# Interface mutations in a minibinder against SdhE

The target is the FAD assembly factor SdhE from Nitrosomonadales.

Target sequence: MRTKDRGLRIEDQVQDAGRGEISSLSPQSSMLDPAALQRVRWRCRRGLLELDIVFGRFVDTHYSGLTASERQTFDELLDMPDNPLWDMISGRKETETESQAALLAKIKSV

Starting binder sequence: QPPGYSREELLKIIKKAYKLVLKNTPNERKRENFADFIEYVESNPEISAEEIYEDYKSLLKKFQ

Predicted starting complex, target first:
């Protein structure tokens, strides 16, 4: 049994020993599951160049630090088609919640 | 409409669809996104055929 040393599971996986790569130490949540991260990177690839660039940067910069609530909000944004989503990011479409607005501010800052 | 396909059968169908995407989809990012999906599925043997099918439907919406 060696759960912690190689504990890459969806949710509930903890820890990971103190290796040189610290990513598994900071957030103890299973949100660092490699499969979940790969899925979100795949969902972030978009046909509109501007979205592809901003989402790639956003995931590289902020995704591992998002709370569960913020990840839920991001998941909902990623279900939108490219054009309405870009309209929301560019200010041509109003956000519907403060959670969307806060997350979009992070997305736009990359 | 759950699929009656095994994981392997579904992956074969998706790869055939990818050949059509390569021919018919001029947007390079959409082609790359489809390829990223296949890599995601192949890299993660624990995801079920049902999960793959749901994510595949989501991918196809991007190509409409």
């Amino acid at each position: 049994m060696r759960t912690k040393d190689r504990g890459l599971r969806i949710e509930d996986q903890v820890q990971d020993a103190g290796r040189g790569e610290i990513s598994s130490l900071s957030p103890q949540s299973s949100m660092l599951d490699p499969a979940a991260l790969q899925r979100v990177r795949w969902r972030c690839r978009r046909g509109l160049l501007e979205l592809d660039i901003v989402f790639g940067r956003f995931v590289d910069t902020h995704y591992s630090g998002l709370t569960a609530s913020e990840r839920q909000t991001f998941d909902e944004l990623l279900d939108m088609p490219d054009n309405p989503l870009w309209d929301m990011i560019s200010g041509r479409k109003e956000t519907e919640t403060e959670s969307q607005a806060a997350l979009l501010a992070k997305i736009k800052s990359v | 409409q759950p699929p009656g396909y095994s994981r392997e059968e579904l992956l074969k169908i998706i790869k055939k669809a990818y050949k059509l995407v390569l021919k018919n989809t001029p947007n390079e990012r959409k082609r790359e996104n489809f390829a990223d999906f296949i890599e995601y599925v192949e890299s993660n043997p624990e995801i079920s055929a049902e999960e793959i099918y749901e994510d595949y439907k989501s991918l196809l919406k991007k190509f409409q």

All structures, and the effect of every mutation, are inferred by computation rather than measured.

Step 1. According to the prediction, the Lys62Glu variant binds far worse than its parent (the best design so far, here the starting binder). Lys62, in the binder's third helix, hydrogen-bonds to the backbone of target Arg43 and lies near the like charge of target Arg46. Glutamate might seem a better neighbor for an arginine, but it cannot donate a hydrogen bond to a backbone carbonyl, which may matter more. The variant has no reliable placement on the target, and Lys62 stays.

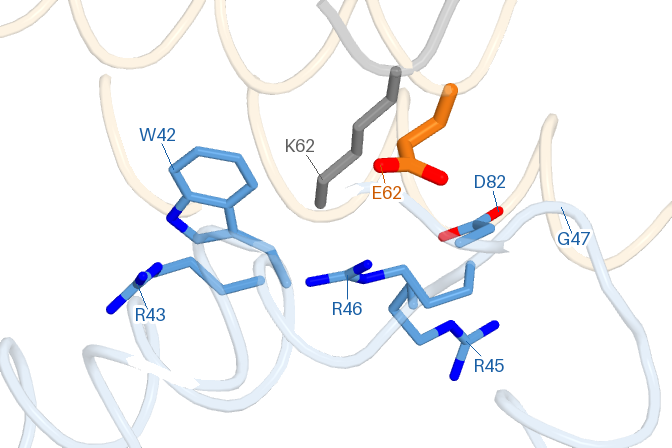
Lys62Glu near target Trp42, Arg43, Arg45 and Arg46, with the old side chain in gray, the new one in orange and target residues in blue. In every panel, a dashed line is a polar contact in that particular model; the text goes by what most predictions agree on, which may be fewer bonds.

Step 2. The Arg29Val+Leu59Phe variant is expected to bind much less strongly. In the parent, Arg29 of the second helix lies against target Leu49 and Asp52, while Leu59 of the third helix rests on target Trp42. Valine may be too short for the first site and phenylalanine too bulky for the second, but the complex is too uncertain to show either. Neither mutation is kept.

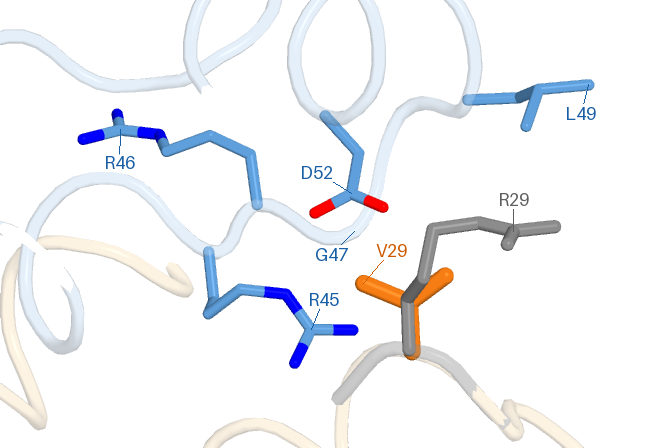
Arg29Val, overlaid on the parent's pose, with target Arg45, Gly47, Leu49 and Asp52.

Step 3. Introducing Asn33Tyr+Leu59Tyr sharply decreases the predicted affinity. Binder Asn33, in the second helix, hydrogen-bonds to the backbone of target Trp42 and touches target Arg45. Since Leu59 also meets that tryptophan, the pair puts two large rings around one target residue. Crowding is a plausible cause, although no dependable bound structure emerges, and the parent is retained.

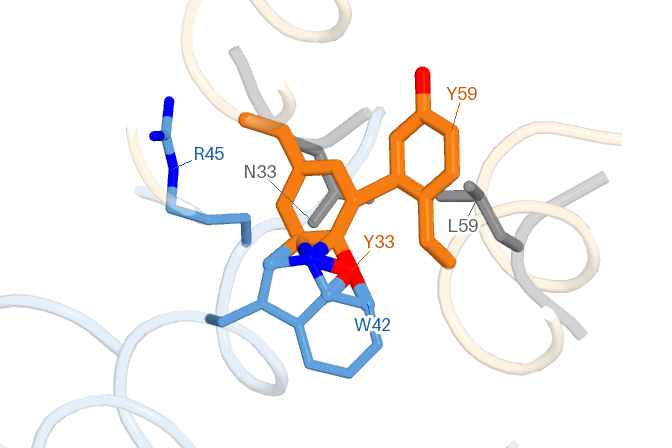
Asn33Tyr+Leu59Tyr with target Trp42 and Arg45.

Step 4. The Lys62Gln variant is predicted to bind worse than the parent and is set aside. Glutamine removes the like charge near target Arg46 and could in principle still donate a hydrogen bond to the backbone of target Arg43, yet its contacts cannot be assigned. The loss is milder than with glutamate, suggesting that lysine's charge and reach both count.

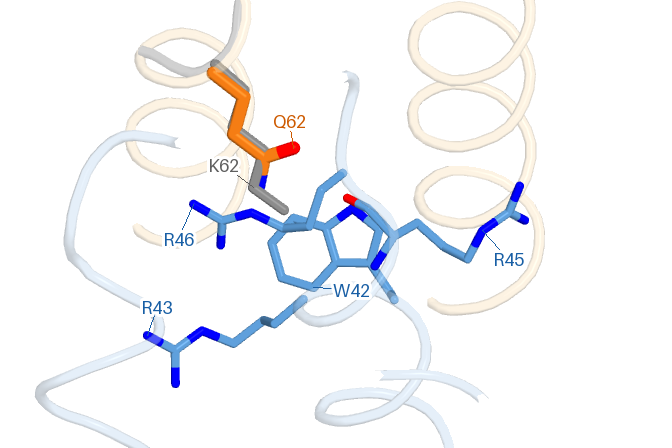
Lys62Gln, overlaid on the parent's pose, with target Trp42, Arg43, Arg45 and Arg46.

Step 5. The Asn27Lys+Tyr40Trp variant probably binds much less strongly, as modelled. Binder Asn27, in a loop, hydrogen-bonds to the backbone of target Gly47, and Tyr40, in the second helix, lies across target Gln38 and Arg39. Lysine brings positive charge toward an arginine-rich target loop, and tryptophan needs more room than tyrosine. Either could explain the poorly defined complex, and both are dropped.

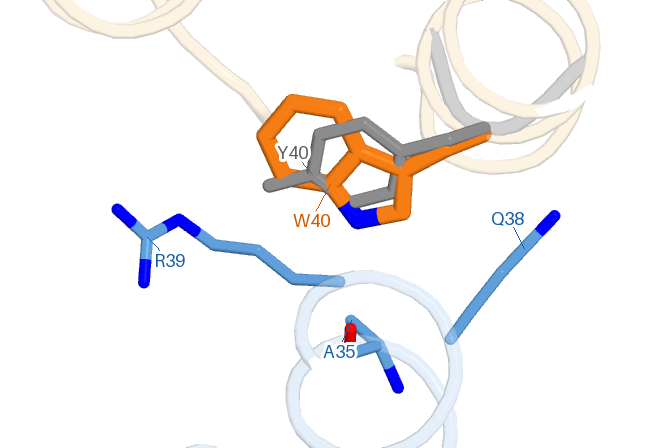
Tyr40Trp, overlaid on the parent's pose, with target Ala35, Gln38 and Arg39.

Step 6. Introducing Phe37Leu decreases the computed affinity. Phe37, in the binder's second helix, sits against target Trp42. Leucine remains hydrophobic but lacks a flat aromatic surface, so the tryptophan appears to need a partner of the right shape as well. The variant settles into no clear binding mode, and Phe37 stays.

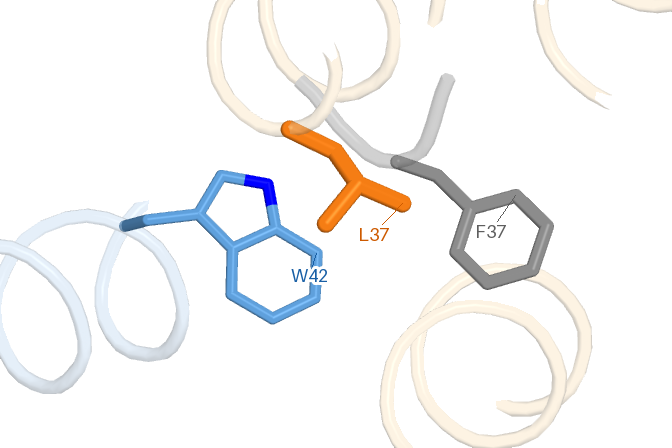
Phe37Leu beside target Trp42.

Step 7. According to the prediction, the Asn27His+Asn33Glu variant binds far worse than the parent. Both binder asparagines hydrogen-bond to the target backbone, at Gly47 and Trp42 respectively. Histidine changes the geometry of the first, and glutamate offers no side-chain donor for the second, whatever attraction it has to target Arg45. The new contacts are unresolved, and the pair is discarded.

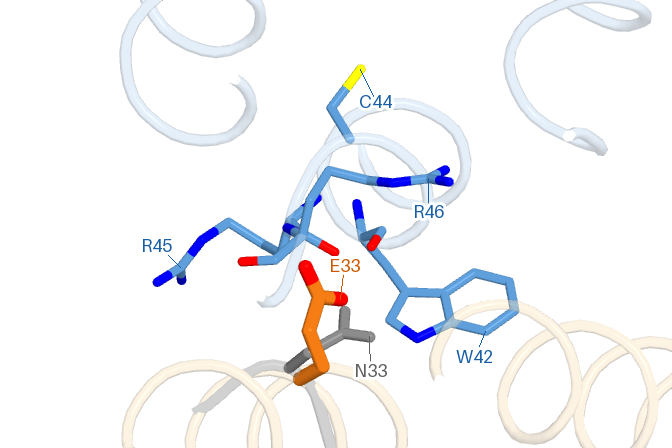
Asn33Glu, overlaid on the parent's pose, with target Trp42, Cys44, Arg45 and Arg46.

Step 8. The Phe37Ile+Asn44Phe variant is expected to bind less strongly. Binder Asn44, in the loop after the second helix, touches target Ala35 and hydrogen-bonds to target Gln38, a bond that a phenyl ring cannot make. Isoleucine meanwhile removes the binder's Phe37 ring from beside target Trp42. The two effects cannot be separated, the docking is uncertain, and the parent stands.

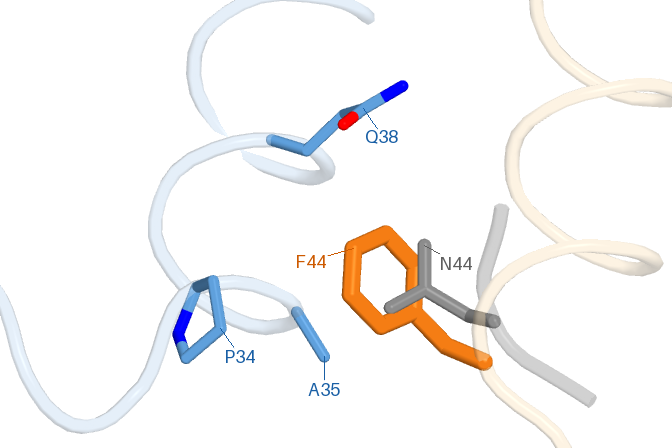
Asn44Phe with target Pro34, Ala35 and Gln38.

Step 9. Introducing Phe37Val+Tyr40Gln greatly lowers the predicted affinity. The parent's two rings lie about a turn apart on the second helix and together cover target Gln38, Arg39 and Trp42. A small branched residue and a flexible polar one presumably leave much of that surface uncovered. No trustworthy complex results, and neither mutation is carried forward.

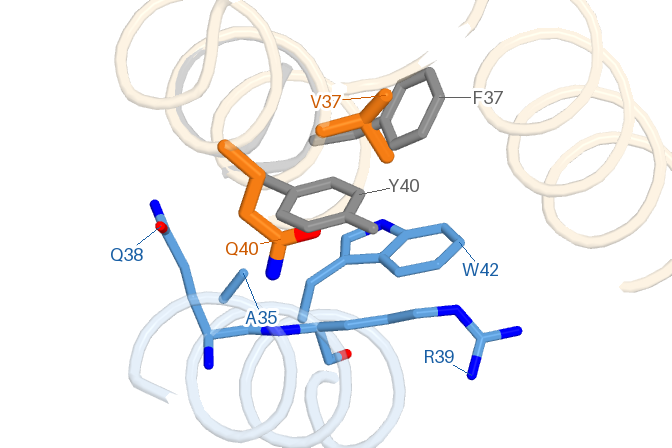
Phe37Val+Tyr40Gln, overlaid on the parent's pose, with target Ala35, Gln38, Arg39 and Trp42.

Step 10. The Asn33Tyr+Phe37Leu variant is predicted to bind far worse and is rejected. Both binder positions normally engage target Trp42, and the variant cannot be placed with confidence. Because Phe37Leu alone costs less in step 6, the tyrosine seems to add a penalty of its own, perhaps through its bulk so near the target backbone.

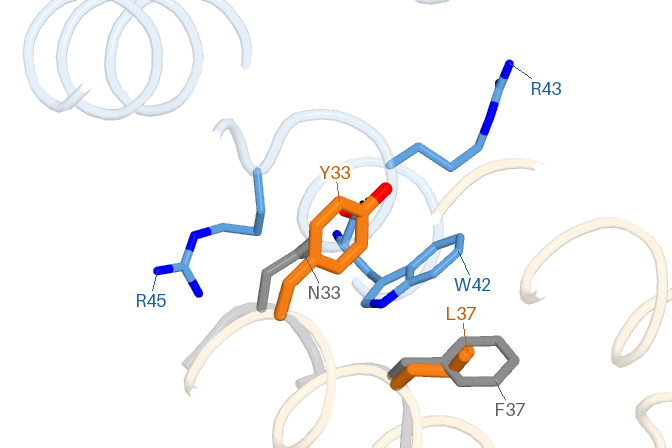
Asn33Tyr+Phe37Leu with target Trp42, Arg43 and Arg45.

Step 11. The Leu59Phe variant probably binds less strongly, by the computation, so Leu59 is kept. Its packing against target Trp42 gives way to an ill-defined interface, suggesting that a rigid ring fits here less well than leucine. The larger loss in step 2 then implies that Arg29Val also does harm in that pair.

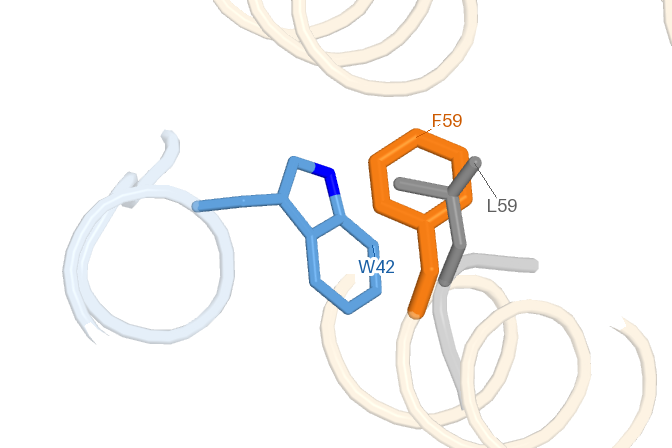
Leu59Phe beside target Trp42.

Step 12. Introducing Asn27Asp+Leu59Phe strongly decreases the modelled affinity. The drop exceeds that of Leu59Phe alone, pointing to an added cost at binder position 27. Aspartate matches asparagine in size but lacks its amide donor, which the bond to the backbone of target Gly47 may require. The structure is too doubtful to confirm this, and the parent is unchanged.

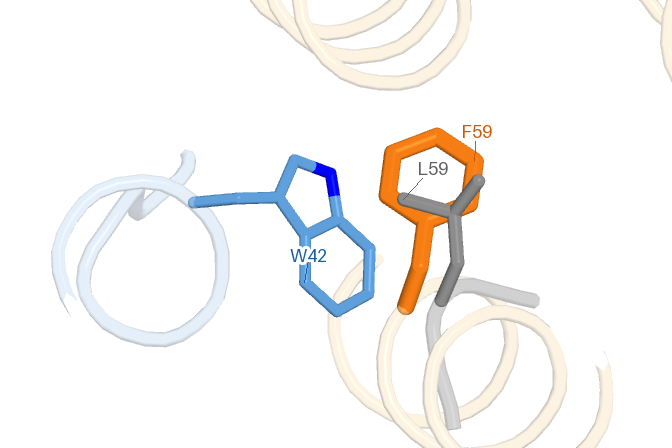
The Leu59Phe mutation of this pair, beside target Trp42.

Step 13. According to the prediction, the Glu39Asp variant binds better than the parent. Glu39, in the binder's second helix, only grazes target Gln38, whereas aspartate forms a hydrogen bond with it. The charge is the same, so the gain likely comes from a shorter, less mobile side chain holding its carboxylate near the target's amide. This variant becomes the parent.

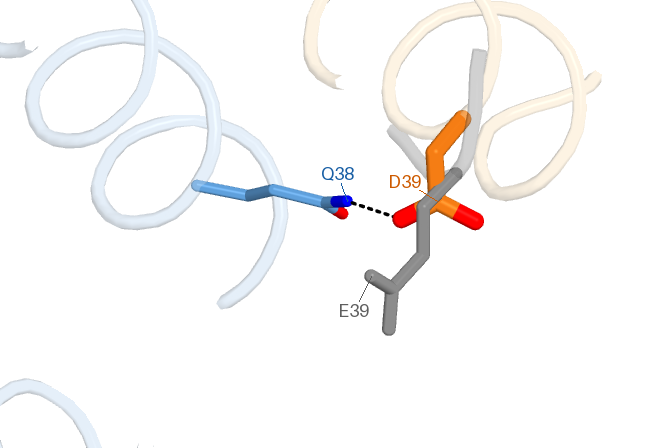
Glu39Asp beside target Gln38.

Step 14. The Asn33Ala+Glu46Gln variant is expected to bind more strongly. Alanine gives up the hydrogen bonds that Asn33 makes in this parent to target Trp42 and Arg45, but still lies against Arg45. Binder residue 46, in a loop, hardly reaches target Ala35 before or after. Elsewhere, binder Arg29 gains a hydrogen bond to the backbone of target Arg46, while binder Tyr40 and Lys62 now press on target Trp42 and Arg46 respectively. A smaller residue 33 may let its neighbors settle closer, though neither mutation is tested alone. Both pass into the new parent.

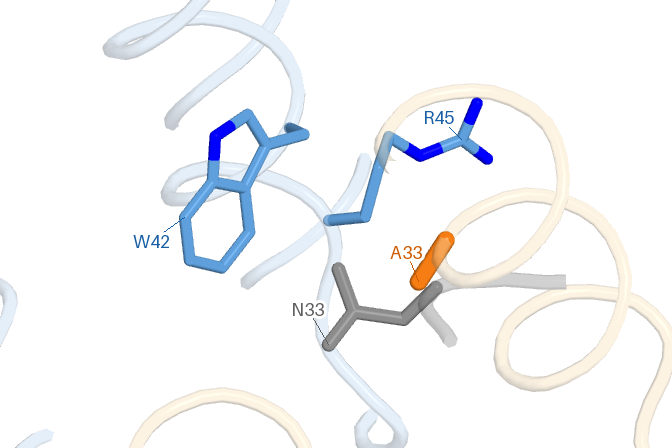
Asn33Ala with target Trp42 and Arg45.

Step 15. Introducing Leu59Ile+Lys62Tyr sharply reduces the predicted affinity. Isoleucine moves the branch point of the binder side chain that meets target Trp42. Tyrosine replaces a flexible cation that bonds to the backbone of target Arg43 and lies along target Arg46. The loss fits the earlier sensitivity of both positions, but the bound arrangement is unclear and neither mutation can be singled out. Both are dropped.

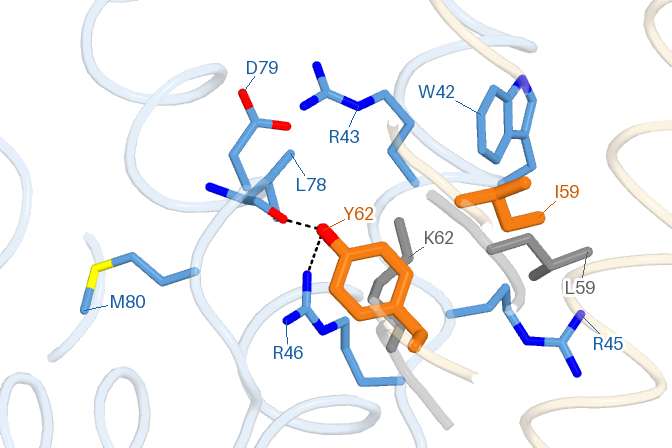
Leu59Ile+Lys62Tyr with target Trp42, Arg43, Arg46 and Asp79.

Step 16. The Arg29Lys+Leu59Phe variant is computed to bind far worse, and the parent is retained. Binder Arg29 now hydrogen-bonds to the backbone of target Arg46 and Gly47 besides touching target Leu49 and Asp52. Lysine keeps the charge but may not bridge those groups as a broad guanidinium can. This reading is tentative, since no convincing complex forms and Leu59Phe is unfavorable by itself in step 11.

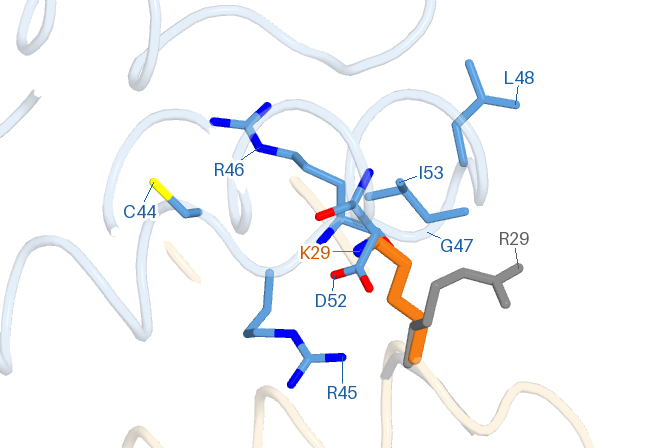
Arg29Lys, overlaid on the parent's pose, with target Arg45, Arg46, Gly47 and Asp52.

Step 17. The Lys30Leu+Ala33Ser variant probably binds much more strongly, as modelled. In the parent, Lys30 of the second helix has no lasting contact with the target, whereas leucine rests on target Gly47. Serine restores a hydrogen bond to the backbone of target Trp42 and stays against target Arg45. Binder Asn27 regains its bond to the backbone of target Gly47, and binder Arg29 and Asp55 add packing with target Arg45 and Arg39 respectively. In exchange, binder Lys62 and Phe63 come off target Arg46, and Phe63 also leaves target Gly47. Leucine plausibly covers the backbone that glycine leaves exposed, while serine supplies a donor with little bulk. Their shares of the gain are unknown, and both are carried forward.

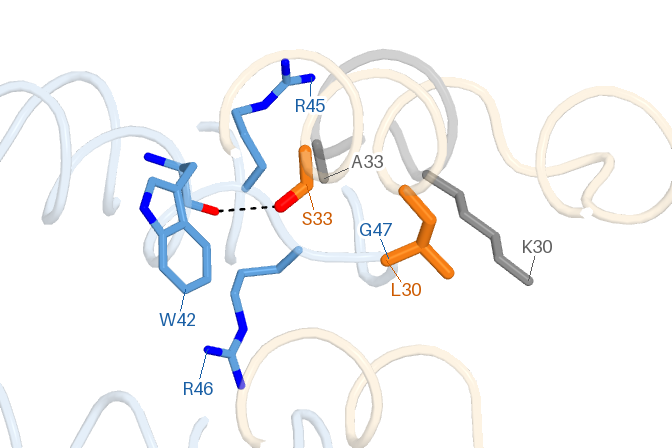
Lys30Leu+Ala33Ser with target Trp42, Arg45, Arg46 and Gly47.

Step 18. Introducing Tyr40Gln greatly decreases the predicted affinity. The binder's tyrosine spans target Gln38, Arg39 and Trp42, and without it no well-defined complex is found. Tested alone this time, the mutation suggests that a slender polar side chain cannot replace the ring's broad packing surface. Tyr40 stays.

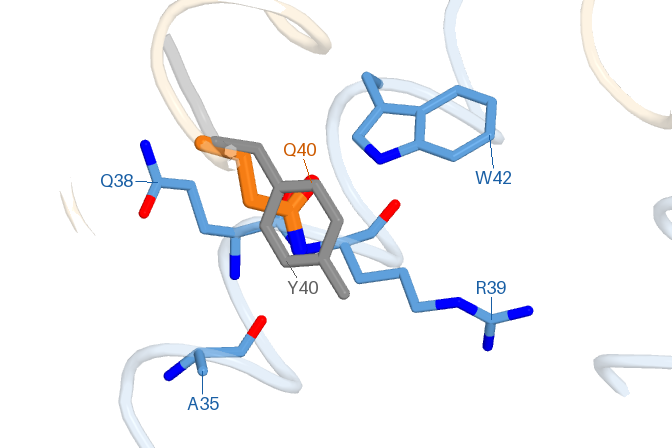
Tyr40Gln, overlaid on the parent's pose, with target Ala35, Gln38, Arg39 and Trp42.

Step 19. According to the prediction, the Ser33Ala+Lys62Arg variant binds far worse than the parent. Alanine still touches target Arg45 but loses the bond to the backbone of target Trp42. Binder Lys62 bonds to the backbone of target Trp42, Arg43 and Arg45; arginine keeps the Trp42 and Arg43 bonds and lies against both residues, but misses Arg45 and sits near the like charge of target Arg46. The binder shifts, its Arg29 trading packing with target Arg45 for Gly47 and its Asp36 gaining a salt bridge to target Arg45. Alanine is tolerated in step 14, but reverting to it may undo part of the gain of step 17, so either mutation could be responsible. Neither is kept.

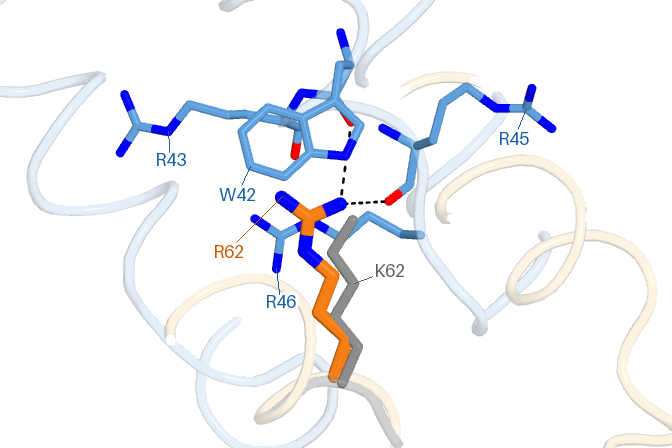
Lys62Arg, with the parent overlaid on the variant's pose, beside target Trp42, Arg43, Arg45 and Arg46.

The best design of the series is that of step 17. It carries Lys30Leu+Asn33Ser+Glu39Asp+Glu46Gln relative to the starting binder and is predicted to bind far better, through a confidently modelled interface.

Final binder sequence: QPPGYSREELLKIIKKAYKLVLKNTPNERLRESFADFIDYVESNPQISAEEIYEDYKSLLKKFQ

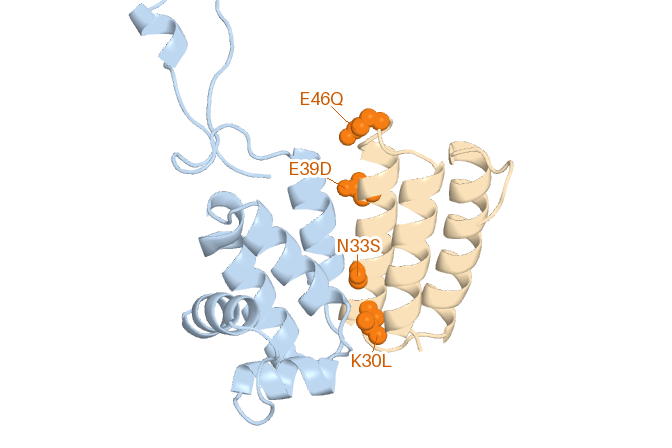
The whole final complex, with the target in pale blue, the binder in pale orange and side chains that differ from the start as orange spheres.

The predictions favor a binder that surrounds target Trp42 and offers hydrogen bonds to the target backbone from there to Gly47. Around the tryptophan, they prefer aromatic rings at binder positions 37 and 40 (phenylalanine and tyrosine) and leucine at 59, with binder Asp36 and Asp55 completing the packing. Along the backbone, they prefer lysine at binder position 62 and, on the evidence of paired mutations, asparagine at 27, arginine at 29 and a small residue at 33, best as serine accompanied by leucine at 30.

Polar contacts border this core. Aspartate is favored over glutamate at binder position 39, where it joins binder Asn44 in bonding to target Gln38. Binder Glu32 and Asp55 form salt bridges with target Arg45 and Arg39 respectively, and binder Ser58 bonds to target Asp79, although these positions are not varied.

The predictions disfavor removing the ring at binder position 37 or 40, adding one at 33 or 59, and replacing Asn27, Arg29 or Lys62. They also give no support to swapping a donor at 27, 33 or 62 for an acid merely because target arginines are close: at those positions, matching the target's backbone appears to matter more than opposing its charge.